Q: The target is methylated-DNA--protein-cysteine methyltransferase from Bacillota: MKQRTIKTTVSRLNLVEENGALIELNFVDATVSYHDNTPLLLQAEKEILEYMNGSRKEFTIPLQVEGTSFQKDVWNAMLQIPYGEVRSYGEIAKMIQRPKSCRAVGNACNKNPIAILIPCHRVIASNHKLGGFGCGADNKIRLHEIENIKL

The starting nanobody, numbered sequentially along its chain, is: QVQLVESGGGLVQAGGSLRLSCAVSGRTSRLLAAGWFRQAPGKEREFVATINWRSGKTLYADSVKGRFTISRDTAKNMVFLQMNSLKIEDTALYYCAVTFVSSVDVSPDEDEYSYWGQGTQVTVSS

Predicted complex (target, then binder):
């Protein structure tokens, strides 16, 4: 397990790699400081910094996540939301062919282990309201600003 | 949005060969893995083969090792299954499946795959 903490214009982020894939990306405070320099972590840092400055819209970093099959269906669906677009919890529920599962979709979005790269910030409440975000509403607003998302 | 279309199924004599294709369309930039599964009438769907999209690492069911070869064309977003030395037991509806997230780089577990095709029928006769 290798880790790298980076500072960005939005927040301080901690990256966790295992077996050649990113397994976690977390918003962290100043008490977290890791300095591993693997090729994957350095590439991830580069891509995230490019995203934060508006020059990157798609990521290439391989992801590996643990979760239930339902959670993985939700996270797979979130990866289909294009940069600068949003989907409601209900729309995600329809995308995974479980239209009655809106609350469970919200719970799965909140359990997203790899923020930003699995774009839970692109998921909103059904009335065009911001909704919840496991990393805090301020961070969601900042990510929306980067992508020019207007609710 | 992501769509999978299988082709290449059909009727073939035991000992013969068949090549299945799966075209993956839509937003494919983060494709992680692709696999083939099969379901015979009255049986549970079972794993056949999977391939990691980036590395090309493969995993096969024991029942098909040495006879089947999975491959992919990353430029065309195609997945293939070359099936040689076909047996009557290989008769099934064959599904292509893909995922953009997984707990491992290659997995035989169908629960790791979130997008599925409609399937293509392979029938092996004696």
């Amino acid at each position: 397990m290798k880790q790298r903490t980076i500072k960005t214009t939005v927040s301080r982020l901690n990256l966790v790699e295992e077996n050649g894939a990113l397994i976690e990306l977390n918003f962290v405070d100043a008490t977290v400081s890791y300095h591993d320099n693997t090729p994957l972590l350095l590439q991830a840092e580069k891509e995230i910094l490019e995203y934060m400055n508006g020059s990157r819209k798609e990521f290439t970093i391989p992801l590996q996540v643990e979760g239930t099959s339902f959670q993985k269906d939700v996270w797979n669906a979130m990866l289909q939301i294009p940069y600068g677009e949003v989907r409601s919890y209900g729309e995600i529920a329809k995308m995974i062919q479980r239209p009655k599962s809106c609350r469970a979709v919200g719970n799965a979005c909140n359990k997203n282990p790899i923020a930003i790269l699995i774009p839970c910030h692109r998921v909103i409440a059904s009335n065009h309201k911001l909704g919840g975000f496991g990393c805090g509403a301020d961070n969601k607003i900042r990510l929306h600003e980067i992508e020019n998302i207007k609710l | 949005q992501v769509q999978l279309v299988e082709s290449g199924g059909g009727l073939v004599q035991a000992g013969g060969s068949l090549r299945l294709s799966c075209a993956v369309s839509g937003r494919t930039s983060r494709l992680l893995a692709a696999g083939w599964f099969r379901q015979a009438p009255g049986k549970e769907r079972e794993f056949v083969a999977t391939i990691n999209w980036r590395s090309g690492k493969t995993l096969y069911a024991d029942s098909v090792k040495g006879r089947f070869t999975i491959s992919r064309d990353t430029a065309k977003n195609m997945v293939f299954l070359q099936m040689n030395s076909l047996k009557i037991e290989d008769t099934a509806l064959y599904y292509c499946a893909v995922t953009f997230v997984s707990s491992v780089d290659v997995s035989p577990d169908e629960d790791e795959y979130s997008y599925w095709g409609q399937g293509t029928q392979v029938t092996v006769s004696s």

All structures and binding outcomes here are computed predictions, untested by experiment.

What does S103K do in the nanobody's CDR3?

A: It is predicted to bind worse. Neither the serine nor the lysine version settles into a reliable pose, so contacts cannot explain the difference. The starting design remains the template, the best design so far, on which each variant is built.

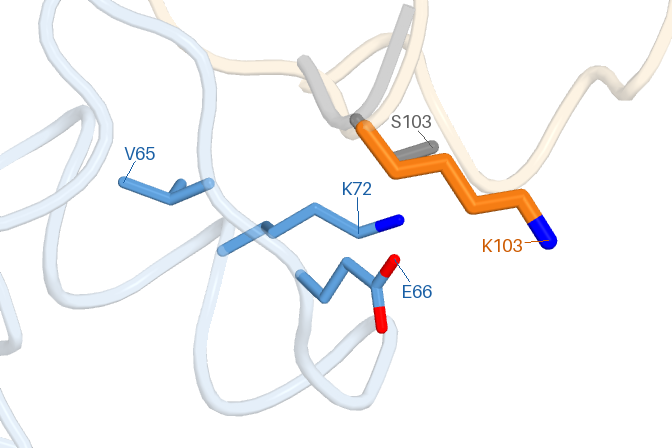
S103K near target Val65, Glu66 and Lys72, with the old side chain gray, the new one orange and target residues blue. Here and below, any dashes link polar atoms that lie close in one sampled model; some don't hold up in repeat predictions, and the text doesn't count them.

Q: And L32Y, in CDR1?

A: This replacement is predicted to stabilize the complex. With leucine there is no dependable pose, whereas Tyr32 rests against target Pro62 and Leu63 and hydrogen-bonds to Gln64. A broad ring with a polar tip plausibly suits this loop's mixture of nonpolar and polar groups. L32Y enters the template.

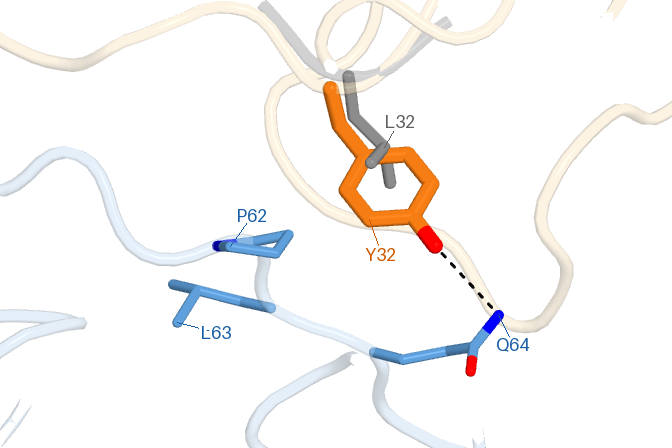
L32Y beside target Pro62, Leu63 and Gln64.

Q: What happens with S114N in CDR3?

A: Binding is predicted to be much weaker. Ser114 hydrogen-bonds to Asp73 and Asn76 on a target helix, but with asparagine the pose becomes uncertain. The short hydroxyl may fit where a longer amide does not. Serine stays.

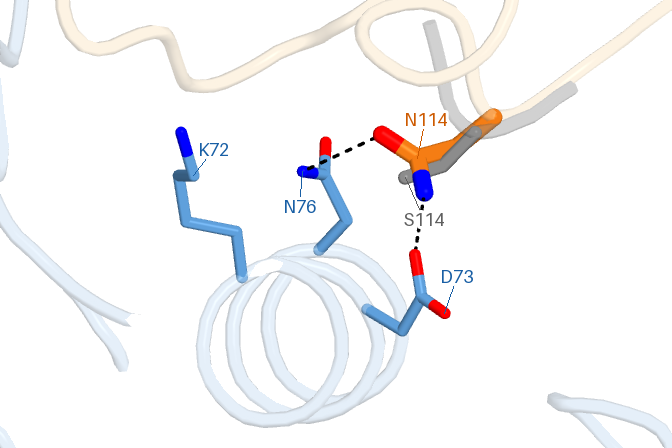
S114N with target Lys72, Asp73 and Asn76.

Q: How do V104S and E110P fare together in CDR3?

A: The pair is predicted to bind better. Binder residue 104 only grazes target Gln64 before and after, and residue 110 has no lasting contact either way. Some contacts even disappear, including binder Tyr32's with target Leu63, so the interface does not explain the gain. Proline might stiffen the loop, but neither replacement can be credited separately. Both are carried forward.

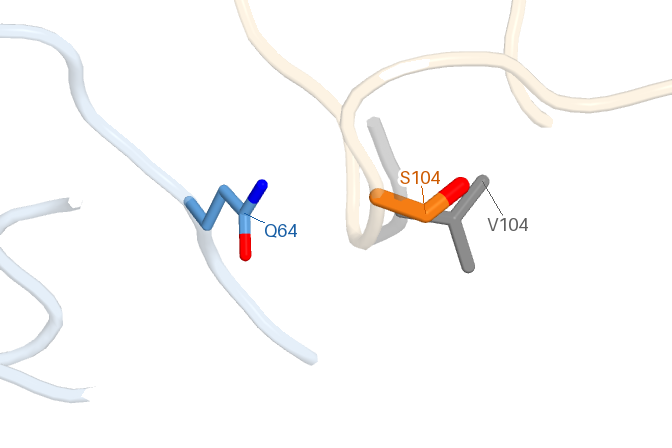
V104S near target Gln64.

Q: What about F100N, also in CDR3?

A: It is predicted to destabilize the complex greatly. Phe100 lies against target Asn76 and Gln80, and its backbone hydrogen-bonds to Asn76. The variant has no reliable pose. Since asparagine offers the same backbone groups, the ring probably matters for packing or loop shape. The template keeps phenylalanine.

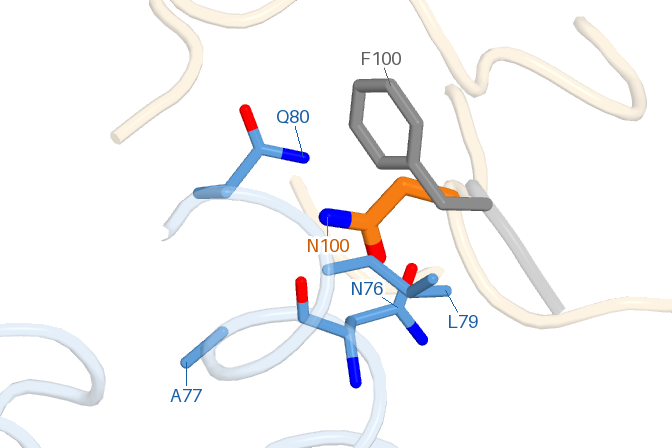
F100N laid onto the earlier design's pose, with target Asn76, Ala77, Leu79 and Gln80.

Q: What does R30N do in CDR1?

A: The nanobody is predicted to bind much more tightly. Arg30 touches target Phe59 and hydrogen-bonds to its backbone. Asn30 sits against both Phe59 and Thr60 and bonds to the Ile61 backbone instead.

Elsewhere, the backbones of binder Val2 and Arg27 gain hydrogen bonds to target Gln80, and binder Tyr32 regains target Leu63, although binder Phe100 leaves Gln80. The compact amide seems to let CDR1 seat more closely. This variant becomes the template.

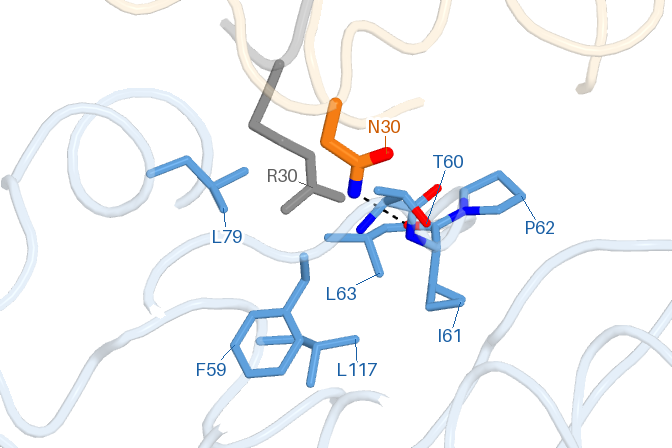
R30N beside the target loop from Phe59 to Leu63.

Q: And Y32V?

A: Far weaker binding is predicted. Valine only brushes target Leu63, giving up tyrosine's packing on Pro62 and hydrogen bond to Gln64. Binder Asn30 also loses its bond to target Ile61, suggesting that the ring helps position its neighbors. Tyrosine is retained.

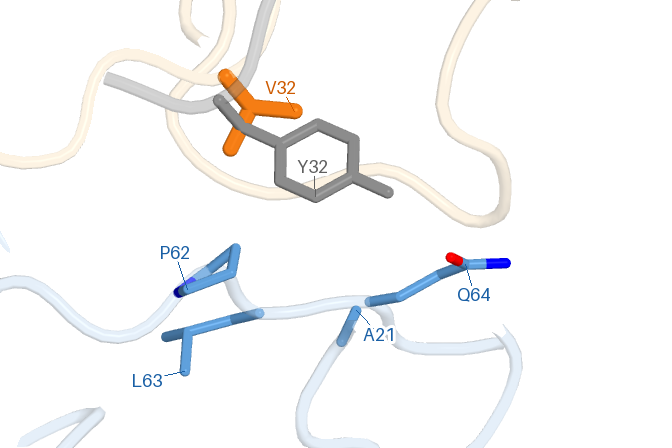
Y32V with target Ala21, Pro62, Leu63 and Gln64.

Q: What comes of V101I in CDR3?

A: Predicted binding is about the same. Val101 nestles against target Leu63, Val65 and Lys72, and isoleucine keeps these while reaching Trp75 and Asn76. Binder Phe100 regains target Gln80, but binder Ser103 loses a backbone bond to target Gln64. This largely nonpolar patch apparently accepts an extra carbon without rewarding it, and valine stays.

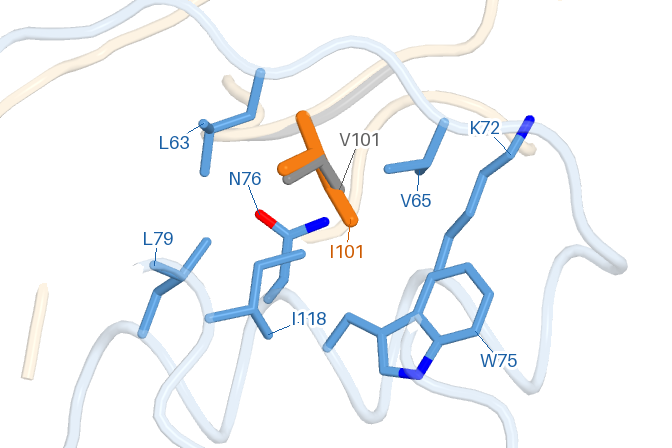
V101I among target Leu63, Val65, Lys72, Trp75 and Asn76.

Q: How does S114D fare?

A: It is predicted to bind far worse. Aspartate keeps a hydrogen bond to target Asn76 but loses serine's bond to Asp73, and now places a negative charge beside that acidic residue. Repulsion probably adds to the cost of a larger side chain. The template is unchanged.

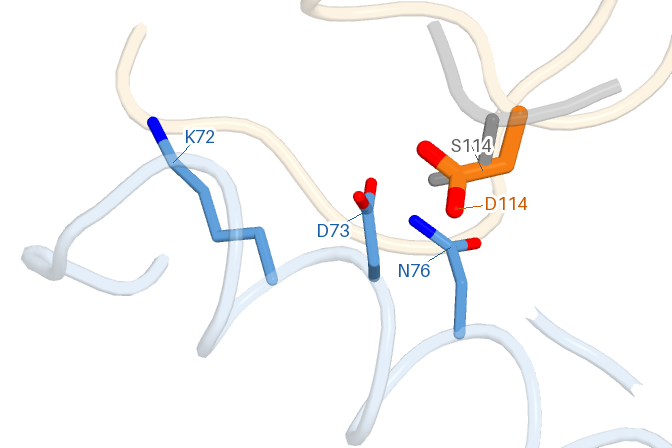
S114D with target Lys72, Asp73 and Asn76.

Q: What about D105M in CDR3?

A: The predicted stability of the complex hardly changes. Asp105 has no persistent target contact, and methionine merely skims target Asn19 and Gln64, while binder Val101 and Tyr115 each shed a contact. The position seems too peripheral for a nonpolar chain to bury much surface. The replacement is not kept.

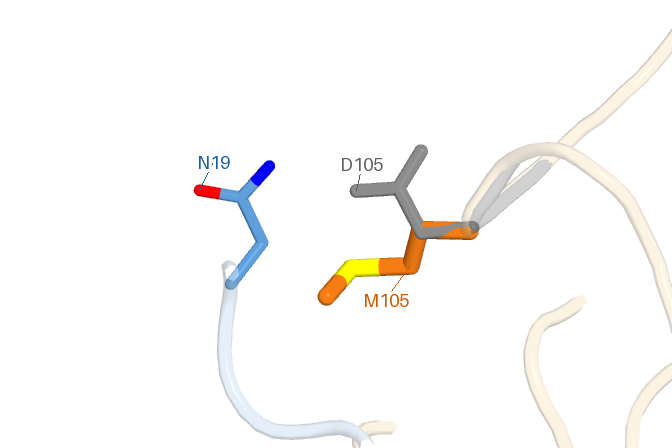
D105M near target Asn19.

Q: And V101Q?

A: This variant is predicted to bind much more weakly. Valine's packing against target Leu63, Val65 and Lys72 gives way to an uncertain pose. Since isoleucine is tolerated, the likely problem is placing a polar amide against nonpolar surface. Val101 remains.

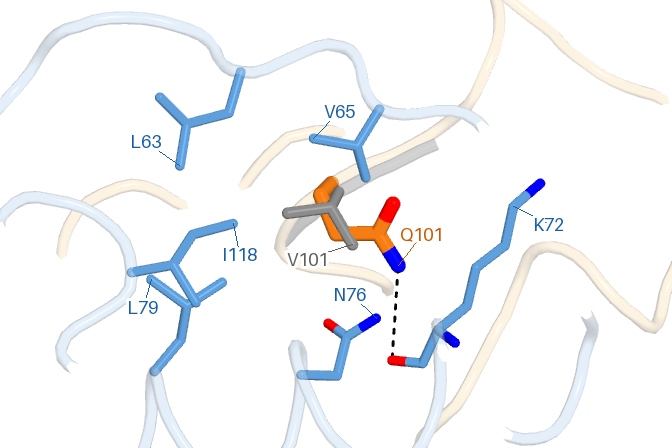
V101Q with target Leu63, Val65 and Lys72.

Q: What happens when N30R is combined with S114R?

A: Together they are predicted to destabilize the complex severely. Arg30 keeps the bond to the target's Ile61 backbone but trades Thr60 for Leu63. Arg114 replaces serine's hydrogen bonds with a salt bridge to target Asp73 and a bond to the Met95 backbone. Binder Val2 and Arg27 lose their bonds to target Gln80.

The salt bridge does not rescue the pair. Arginine has already done worse at position 30, so the share due to S114R is unclear. Neither is kept.

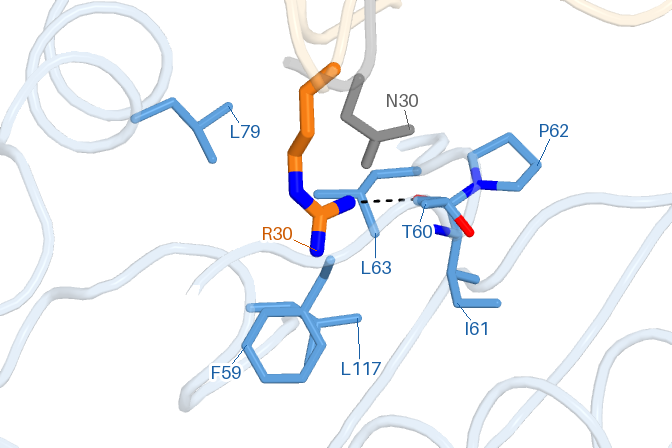
N30R beside the target loop from Phe59 to Leu63.

Q: What does Y32A do?

A: Weaker binding is predicted. Alanine holds none of tyrosine's contacts with target Pro62, Leu63 and Gln64. Binder Val2 and Arg27 again lose their bonds to target Gln80, though binder Asp105 gains one to target Gln64. Like valine, alanine seems too small to span this loop, and Tyr32 stays.

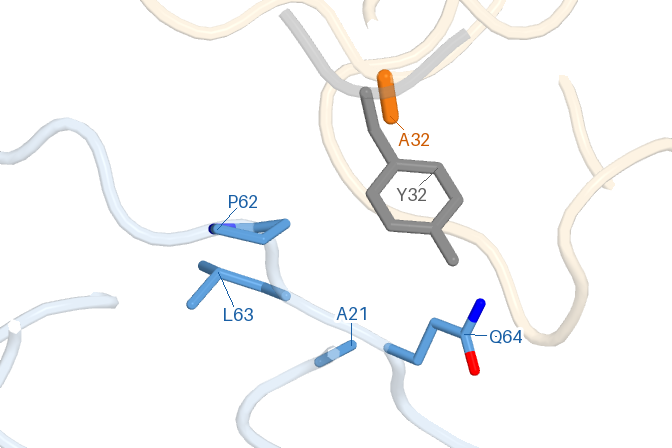
Y32A with target Ala21, Pro62, Leu63 and Gln64.

Q: How about S29R in CDR1 with Y115S in CDR3?

A: The combination is predicted to bind far worse. Arg29 still touches target Glu58 but lacks serine's hydrogen bonds to that residue and the Phe59 backbone. Ser115 gives up tyrosine's packing on target Asn76 and Gln80 and its bond to the Asn76 backbone. Either loss could matter, and neither replacement is adopted.

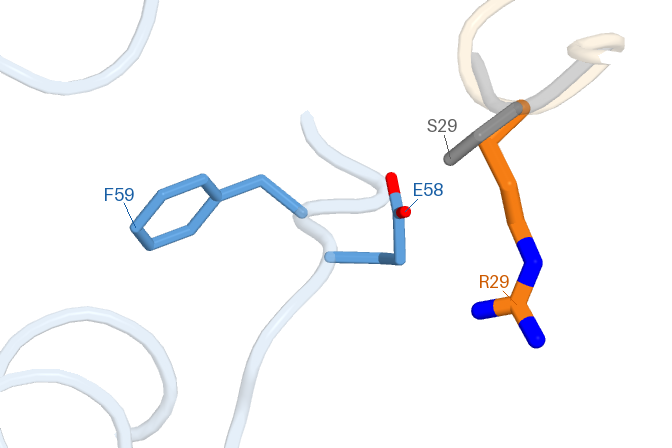
S29R beside target Glu58 and Phe59.

Q: And T99R with V101I, both in CDR3?

A: A large destabilization of the complex is predicted. The template's Thr99 hydrogen-bonds to target Asn76, and its Val101 sits on the nonpolar patch, but the variant finds no reliable pose. V101I alone is neutral, which points to the long, charged arginine or to the pairing. The template stands.

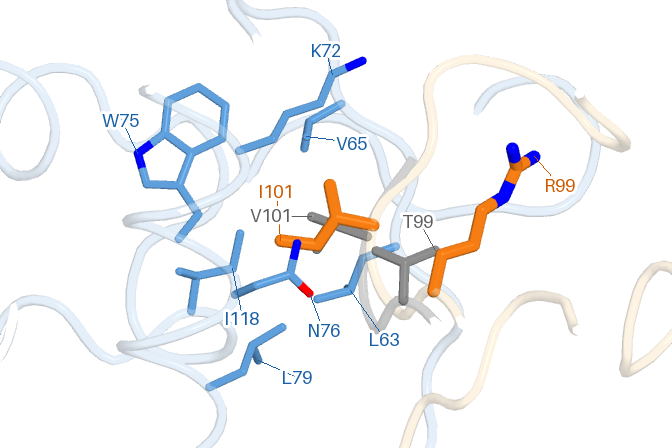
V101I and T99R with target residues including Leu63, Val65, Lys72 and Asn76.

Q: What does S29Y do?

A: It is predicted to bind about as well as the template. Tyrosine leans on target Glu58 without serine's hydrogen bonds to Glu58 and Phe59, and a few contacts elsewhere fade. Those bonds therefore look dispensable, which casts more suspicion on Y115S in the earlier pair without proving it responsible. Serine is kept.

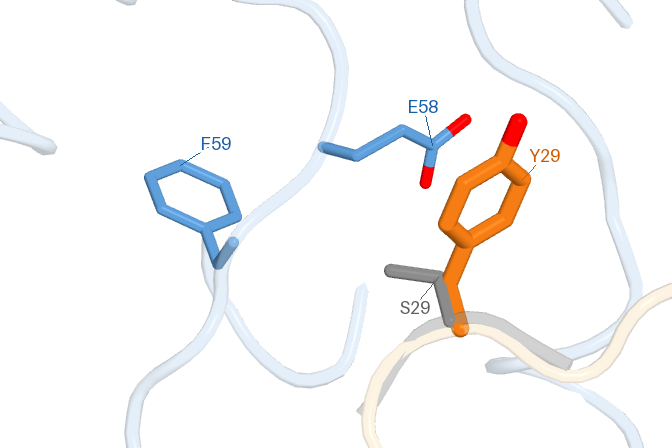
S29Y beside target Glu58 and Phe59.

Q: What about V101I together with S102L in CDR3?

A: Binding is predicted to be much worse. Ile101 keeps valine's contacts and adds target Trp75, while Leu102 preserves serine's backbone-to-backbone bond with target Val65. However, binder Ser103 loses its bonds to target Gln64 and Lys72, and binder Tyr115 slips off target Gln80. Given that V101I alone is neutral, leucine may distort the loop, by itself or beside isoleucine. Both are dropped.

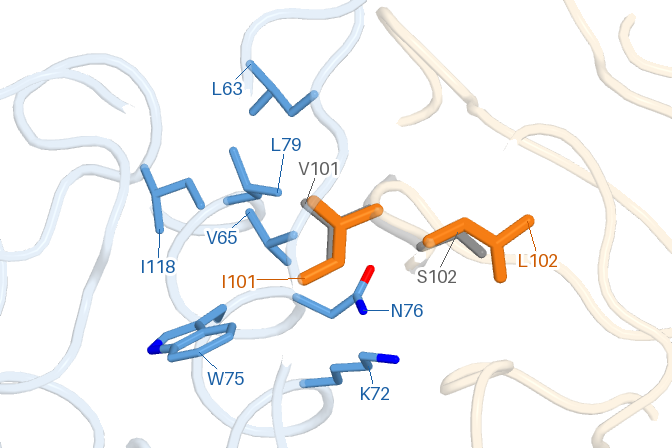
V101I and S102L with target residues including Leu63, Val65, Lys72 and Trp75.

Q: How does S114N fare on the present template?

A: Once more, it is predicted to bind far more weakly. This time asparagine hydrogen-bonds to target Asp73 and Asn76 just as serine does, while binder Arg54 in CDR2 loses its bond to the target's Thr60 backbone, as it does with S114D. The local contacts do not explain the drop, but extra bulk may shift the whole nanobody. Ser114 stays.

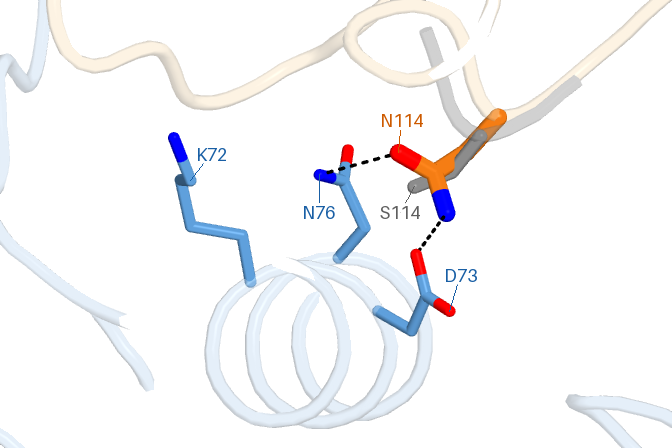
S114N with target Lys72, Asp73 and Asn76.

Q: Which design is best overall?

A: The template carrying R30N, L32Y, V104S and E110P has a confidently modelled interface and is predicted to bind far better than the start. Its sequence is: QVQLVESGGGLVQAGGSLRLSCAVSGRTSNLYAAGWFRQAPGKEREFVATINWRSGKTLYADSVKGRFTISRDTAKNMVFLQMNSLKIEDTALYYCAVTFVSSSDVSPDPDEYSYWGQGTQVTVSS

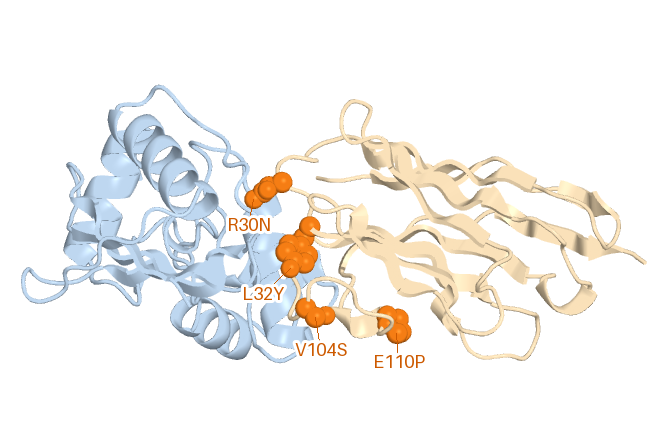
The final complex, with the target pale blue, the binder pale orange and side chains that differ from the start as orange spheres.

Q: What does this target want from a binder?

A: Along the target loop from Glu58 to Val65, the predictions favor a compact amide at binder position 30 to reach the backbone, tyrosine at 32 to combine packing with a hydrogen bond, and valine or isoleucine at 101 for the nonpolar patch.

Against the target helix bearing Lys72, Asp73, Asn76 and Gln80, they favor phenylalanine at binder position 100 and a small serine at 114. Binder Thr99, Ser102 and Tyr115 also look worth keeping, though they are changed only in pairs. Binder Glu112 forms a salt bridge with target Lys72, but its importance is untested. Binder positions 29 and 105 appear more forgiving.

The predictions disfavor arginine at binder position 30, small side chains at 32, polar amides at 100 or 101, and larger residues at 114, including an acid that would face target Asp73.